# Mutating a minibinder against a DUF2442 protein

The target is a DUF2442 domain-containing protein from the PVC group.

Target sequence: METKGLKIVACKALPNYHIWIRFDDGLEGEVDLNHLVGKGIFEAWNSIDFFNDVQIDPRSDTVAWGDDIDLDAYVPRQKIEAKKKPNC

Starting binder: GIITIEGYTFELYADPKGEFMYLRIPDKRLRRRVARRLAKEDIWVFRDKKREGTIIFDAKHLDEALRILREVARQ

The predicted pose of the binder on its target:
Amino acid sequence: METKGLKIVACKALPNYHIWIRFDDGLEGEVDLNHLVGKGIFEAWNSIDFFNDVQIDPRSDTVAWGDDIDLDAYVPRQKIEAKKKPNC
Amino acid sequence: GIITIEGYTFELYADPKGEFMYLRIPDKRLRRRVARRLAKEDIWVFRDKKREGTIIFDAKHLDEALRILREVARQ
Repeated sequence: METKGLKIVACKALPNYHIWIRFDDGLEGEVDLNHLVGKGIFEAWNSIDFFNDVQIDPRSDTVAWGDDIDLDAYVPRQKIEAKKKPNC
Repeated sequence: GIITIEGYTFELYADPKGEFMYLRIPDKRLRRRVARRLAKEDIWVFRDKKREGTIIFDAKHLDEALRILREVARQ
């Protein structure tokens, strides 16, 4: 099974430790990363310039910060899908 | 520490403050299944780019992550 629909092809840092991301099937939305800020390896995000320098790593096809970590796409995708469902 | 289940070897350690766990799962298929199962429990997962095969998750989820690891390794 390929990881179709889990490749992140674009991203942008937003205010308040949010990011916008777009998946290879066109799904896009914002995810909130505040719950991680200041903890463990994410203390690096206390430098807002470092957080804002978020990039897609072409080797992993997902969101990455520097050479340190990348984001596993399952939870972000679930969060975005939940926001886009027609039922309240 | 080192964990052996069903012939698989895993490494498990925490960051200095004990806030996040680092779990090395060398087998890519097993690693993806574990990450998927963690996500179904609403557990955020990151990957350590400096340590191949290592996933990162909040230490409060350790017991659930280990249960998932054992279940997936036996399949």

All structures and effects on binding here are computed rather than measured.

## 1. I43→L and K49→E

The starting binder is our first incumbent. Its loop residue I43 grazes target V75, while K49 forms a salt bridge with target D57 and lies along A64 and D67 through D70. Should we expect I43→L with K49→E to boost binding?

No, a steep decline is predicted. L43 still only grazes V75, but E49 puts negative charge beside target D57 and D70. Repulsion is a likely cause, though the leucine may share the blame.

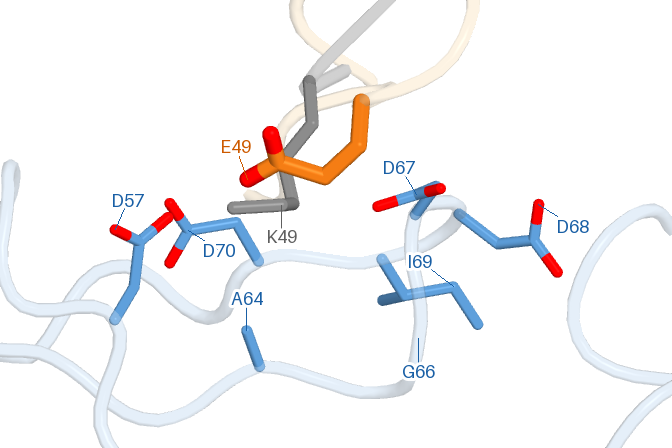
Binder K49→E near target D57, A64 and G66 through D70, with the old side chain gray, the new one orange and target residues blue. Each close-up shows one of several predicted models, with close polar atoms joined by dashes; the text goes by what most predictions agree on, which may be fewer bonds.

## 2. D15→T and A39→H

Binder D15, in a loop, brushes target G40. A39, in the first helix, rests on target Y74 and makes a backbone hydrogen bond to Q78. Do D15→T and A39→H affect binding?

They seem to: predicted binding weakens. T15 remains marginal, while H39 gives up the Q78 bond and hydrogen-bonds to target D72. The ring may crowd that spot, but neither mutation is tested alone.

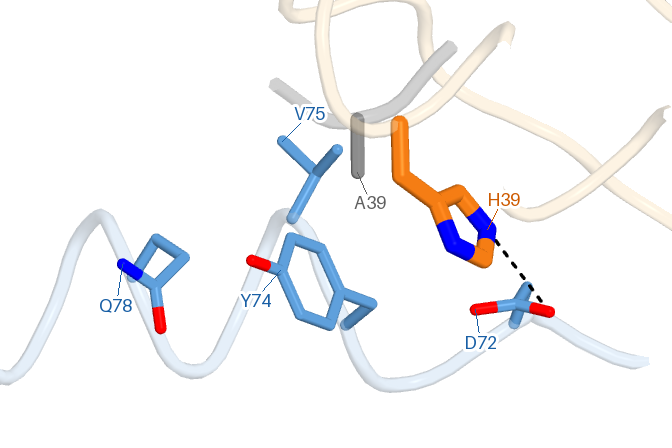
Binder A39→H near target D72, Y74, V75 and Q78.

## 3. E19→W and F46→Y

Binder loop residue E19 touches target K39 and hydrogen-bonds to the G40 backbone. F46, on a strand, nestles among target L36, F42, W45, I69 and L71. Does binding get better or worse with E19→W and F46→Y?

Most likely neither, by the prediction. W19 keeps only the K39 contact, and Y46 holds on to L36, F42 and L71. A similar aromatic ring apparently serves this hydrophobic patch well enough.

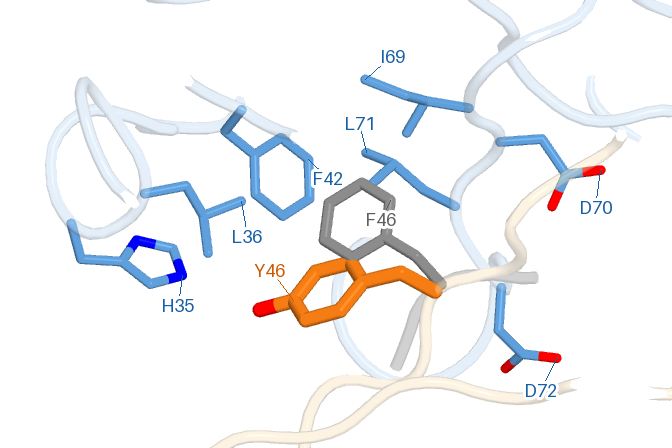
Binder F46→Y near target L36, F42, I69 and L71.

## 4. F20→I and R47→H

Both positions lie on binder strands. F20 covers target L36, K39, G40 and F42. R47 pairs backbones with target D70 and forms salt bridges with D70 and D72. What is the consequence of F20→I with R47→H?

Enhanced binding is predicted, and this variant becomes the incumbent. I20 lets go of L36, while H47 keeps the backbone pairing and hydrogen-bonds to D72. Binder D15, Y22 and W44 gain contacts with target G40, I41 and V31, respectively. Perhaps smaller side chains let the surfaces settle closer.

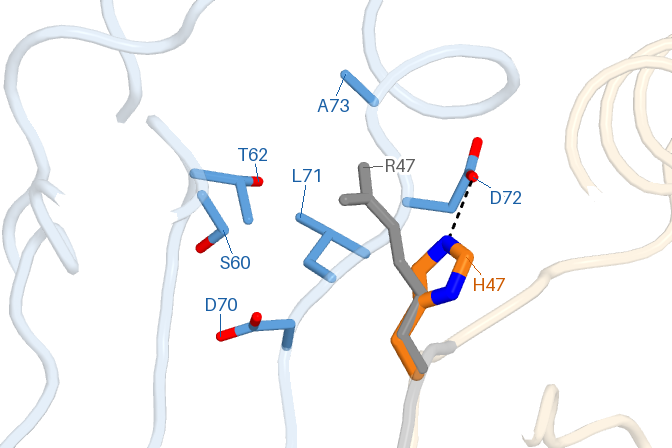
Binder R47→H near target D70, L71 and D72.

## 5. R36→V and D58→W

Binder R36, in the first helix, leans on target Y74, and strand residue D58 forms a salt bridge with target K39. If we order the R36→V, D58→W variant, should it bind better or worse than the incumbent?

Worse; predicted binding drops. V36 touches target E2 and Y74, and W58 lies against H35 and K39. The added packing may not repay the lost salt bridge, although valine, a poor helix former, could also contribute.

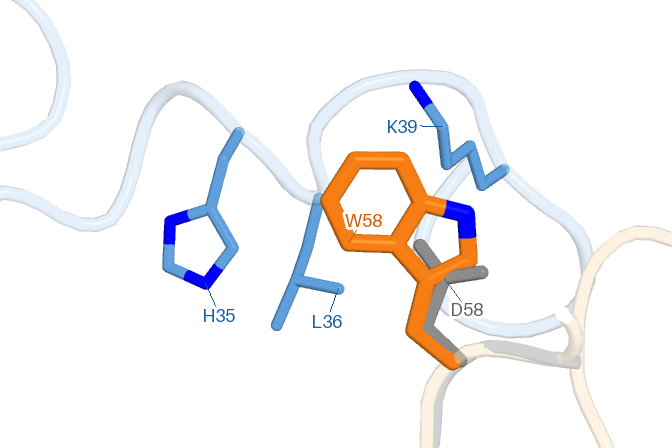
Binder D58→W near target H35, L36 and K39.

## 6. I20→Q and A39→L

Binder I20 sits against target K39, G40 and F42, and A39 still meets Y74 and Q78. Should we expect a boost from I20→Q with A39→L?

No, expect a large decline. Q20 adds hydrogen bonds to the target's K39 and I41 backbone, but binder Y22 and I56 lose their packing on I41 and F42, respectively. L39 drops the Q78 bond and presses on target D72, Y74 and V75. Polarity at 20 and crowding at 39 are both plausible costs.

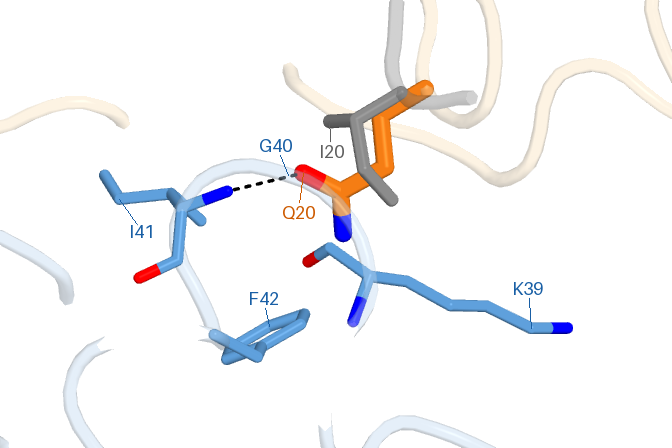
Binder I20→Q near target K39, G40, I41 and F42.

## 7. F46→W and K49→E

Binder F46 fills the hydrophobic patch around target F42 and L71, and K49 now bridges both D57 and D70. Does combining F46→W with K49→E affect binding?

It seems to: modelled binding weakens. W46 reaches farther, to target L33 and W65, but E49 faces the like charges of D57, D67 and D70. Both variants with E49 lose ground, which points to repulsion and leaves the tryptophan's own effect unknown.

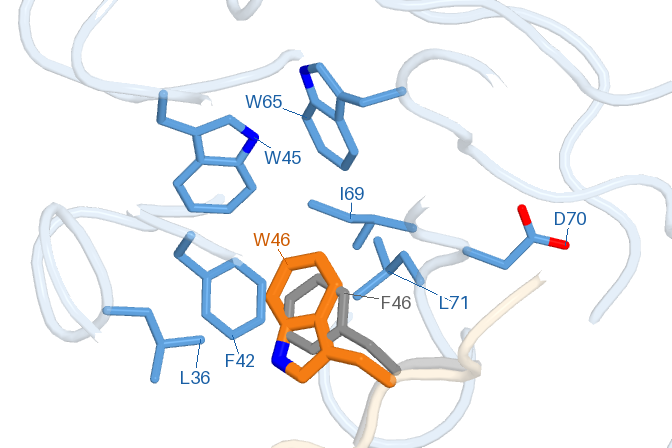
Binder F46→W near target L36, F42, W45, W65, I69 and L71.

## 8. Y22→D and I56→P

Binder strand residues Y22 and I56 both touch target I41, and I56 also reaches F42. Is binding better or worse with Y22→D and I56→P?

Most likely neither is the computed answer. D22 makes no lasting contact and P56 keeps only I41, which binder D48 now touches too. These contacts appear dispensable, though proline in a strand is generally a risk to folding.

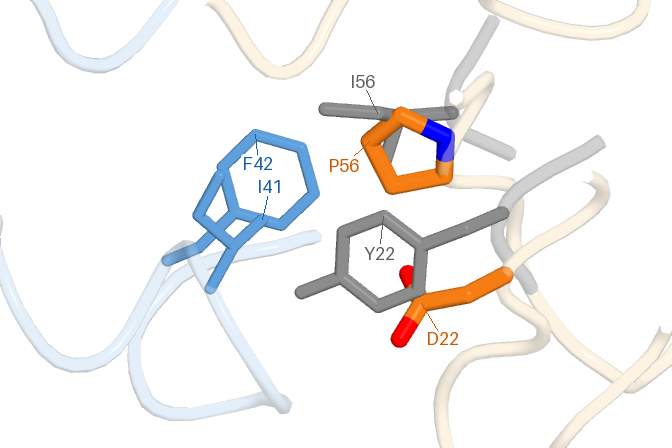
Binder I56→P and Y22→D near target I41 and F42.

## 9. I20→E and R32→D

Binder I20 lies on the target's K39 to F42 stretch, while R32, in the first helix, scarcely reaches target T3. How would we sum up I20→E with R32→D?

Reduced binding is predicted. E20 hydrogen-bonds to the target's I41 backbone but leaves K39, and binder D15, E19 and Y22 lose packing nearby. D32 only skims target Y74. Together with the glutamine result, this suggests that position 20 prefers a hydrophobic side chain.

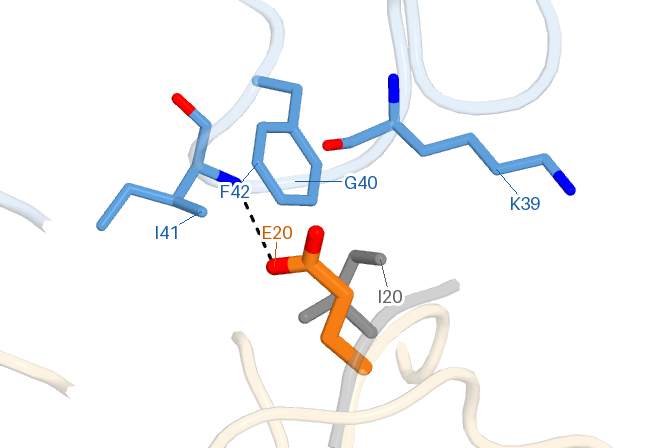
Binder I20→E near target K39, G40, I41 and F42.

## 10. V45→A and H47→R

Binder V45, in a loop, pairs backbones with target D72. H47 does the same with D70 and also hydrogen-bonds to D72. Would a V45→A, H47→R variant be expected to bind better or worse than the incumbent?

Neither; it comes out about the same. Both backbone bonds survive, and R47 forms a salt bridge with D72. Since arginine returns at no evident cost, I20 may explain the earlier gain, though the accompanying alanine leaves this uncertain.

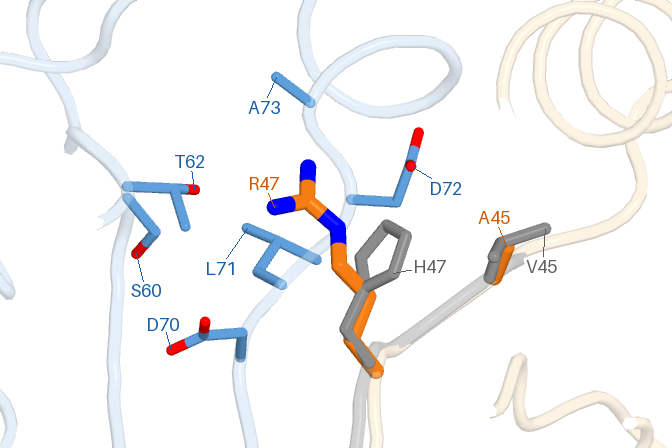
Binder H47→R and V45→A near target D70, L71 and D72.

## 11. A35→R and I43→E

Binder A35, in the first helix, is only just in reach of target D72, as I43 is of V75. Should A35→R with I43→E boost binding?

No, the prediction falls sharply. R35 gains a salt bridge with D72, but binder H47 loses its hydrogen bond there and K49 its bridge to D70. Arginine may disturb this acidic edge. E43 hardly touches the target, so contacts cannot explain any part it plays.

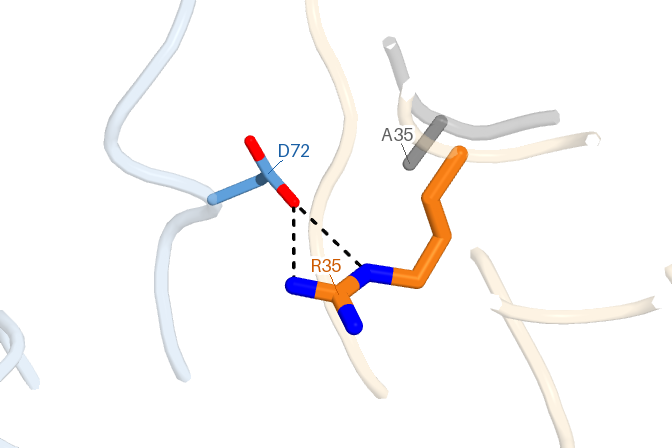
Binder A35→R near target D72.

## 12. R36→F and F46→I

Binder R36 rests on target Y74, and F46 spans L36, F42, W45 and I69 through L71. Do R36→F and F46→I make a difference?

They seem to: computed binding is weaker. F36 keeps Y74, but I46 retains only F42, I69 and L71, and binder K49 loses its bridge to target D70. Isoleucine probably underfills a patch where tyrosine is tolerated, though F36 is not ruled out.

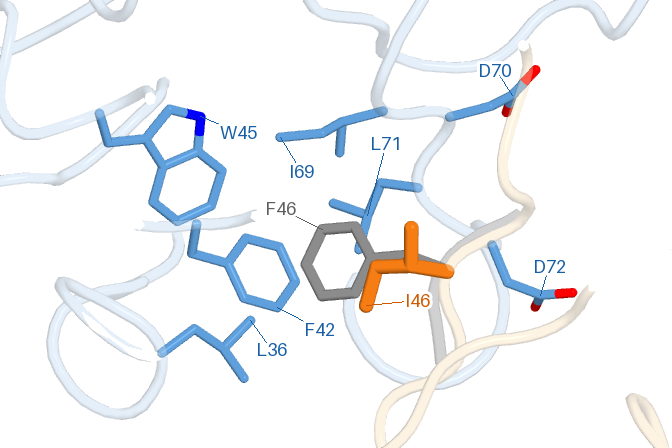
Binder F46→I near target L36, F42, W45, I69 and L71.

## 13. R36→M and E64→L

Binder R36 contacts target Y74, whereas E64, in the second helix, has no steady partner on the target. Does binding get better or worse with R36→M and E64→L?

Most likely neither, as modelled. M36 takes over the Y74 contact and L64 stays clear of the target. Position 36 apparently does not need its positive charge.

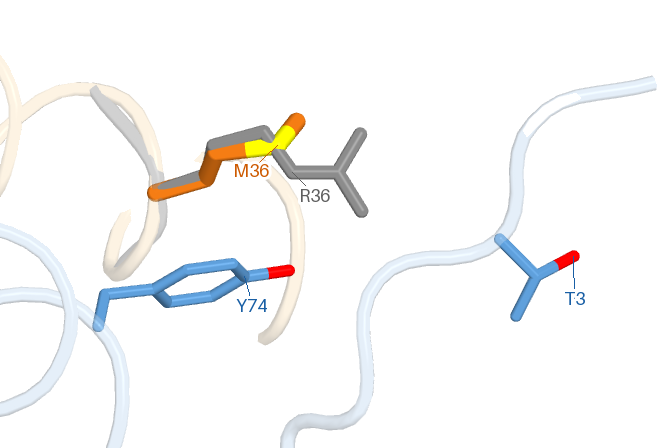
Binder R36→M near target T3 and Y74.

## 14. A39→K and V45→A

Binder A39 touches target Y74 and hydrogen-bonds through its backbone to Q78, while V45 pairs with target D72. What follows from A39→K with V45→A?

Essentially unaltered binding is predicted. A45 preserves the pairing, and K39 lies along Y74, V75 and Q78 with the hydrogen bond intact. Unlike histidine and leucine, this flexible lysine stays off D72, which may be why it is tolerated.

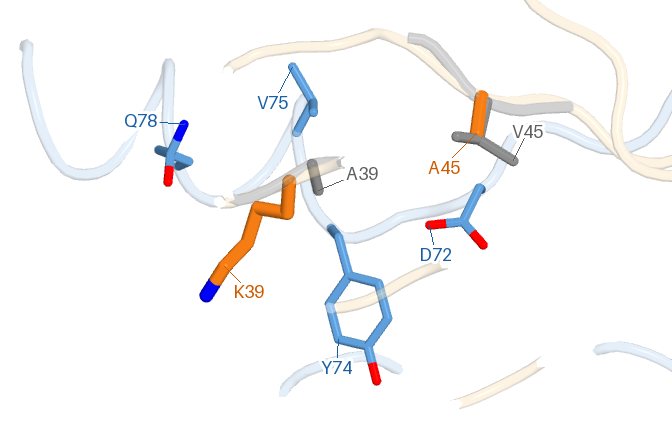
Binder A39→K and V45→A near target D72, Y74, V75 and Q78.

## 15. R36→E and L38→V

In the binder's first helix, R36 lies against target Y74 and L38 makes no steady target contact. If we order R36→E with L38→V, should it bind better or worse than the incumbent?

Better; predicted binding improves, and this variant is the new incumbent. E36 leaves Y74 and just brushes target T3, V38 remains out of contact, and binder K50 gains a hydrogen bond to the target's D67 backbone. That bond also appears in variants with no gain, so the contacts do not explain this result.

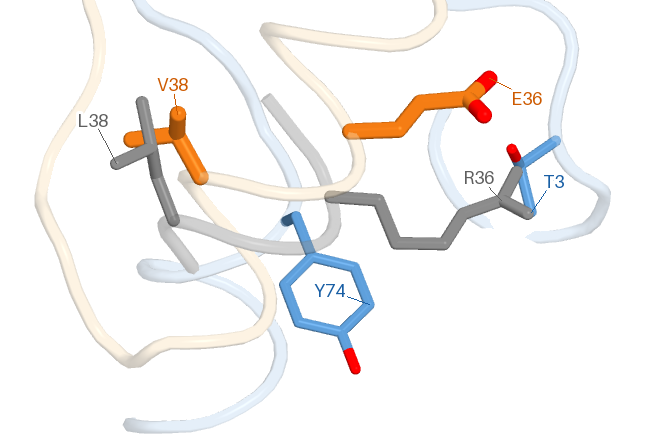
Binder R36→E and L38→V, shown with target T3 and Y74.

## 16. A39→L and V45→N

Binder A39 now contacts only target Y74, and V45 still pairs with D72. Should we expect A39→L with V45→N to strengthen binding?

No, a large decline is expected. N45 keeps the backbone bond, while L39 presses on target M1, D72 and Y74. Binder K40 loses target Y74, and binder W44 loses its hydrogen bond to target H35. Both variants with L39 fall heavily, again suggesting crowding, though N45 may add to it.

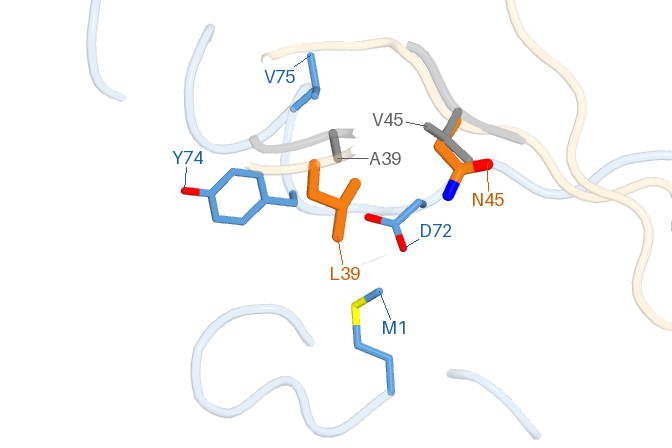
Binder A39→L and V45→N near target M1, D72, Y74 and V75.

## 17. A35→K and K40→G

In the binder's first helix, A35 skims target D72 and K40 leans on target Y74. Do A35→K and K40→G affect binding?

They seem to: predicted binding weakens. K35 forms a salt bridge with D72, but, as with arginine here, binder K49 loses its bridge to D70. G40 gives up Y74 and may loosen the helix. Either mutation could be responsible.

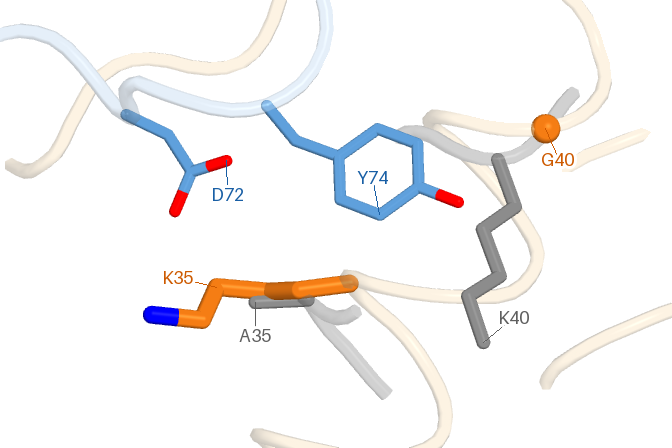
Binder A35→K and K40→G near target D72 and Y74.

## What this target wants

The best design carries F20→I, R47→H, R36→E and L38→V. It is predicted to bind far better than the start, with a confidently modelled interface.

Final binder: GIITIEGYTFELYADPKGEIMYLRIPDKRLRRRVAERVAKEDIWVFHDKKREGTIIFDAKHLDEALRILREVARQ

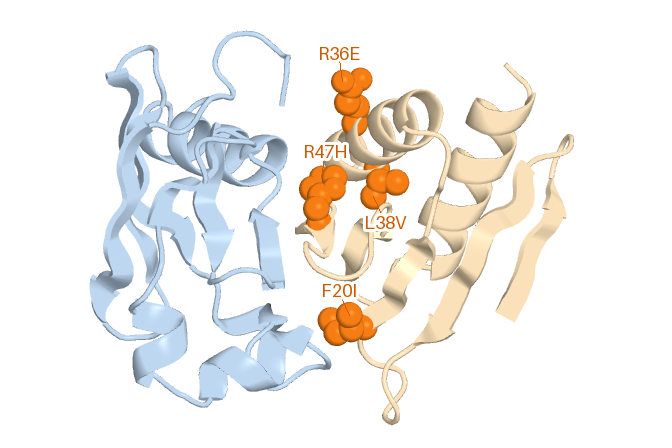
The final complex, with the target pale blue, the binder pale orange and side chains that differ from the start as orange spheres.

The predictions favor a central binder segment that pairs its backbone at 45, 47 and 49 with target D72, D70 and D68. Valine or alanine suits 45, and histidine or arginine suits 47. Within this segment, an aromatic residue at 46 covers the hydrophobic patch around target L36, F42 and L71, and lysine at 49 complements target D57 and D70. Binder W44, never mutated, packs among target V31, L33, H35, L71, V75 and P76.

Around that core, the predictions favor hydrophobic isoleucine at binder position 20, alanine at 35, alanine or lysine at 39, and E36 together with V38. The best design also keeps salt bridges from binder D42, K50 and D58 to target K79, D68 and K39, respectively.

Because mutations come in pairs, the warnings are inferences. The predictions disfavor glutamate at binder position 49, polar residues at 20, isoleucine at 46, leucine or histidine at 39, long basic side chains at 35, and replacing I43 or D58. An extra hydrogen bond or salt bridge is no guarantee of better predicted binding, especially when neighboring contacts are lost.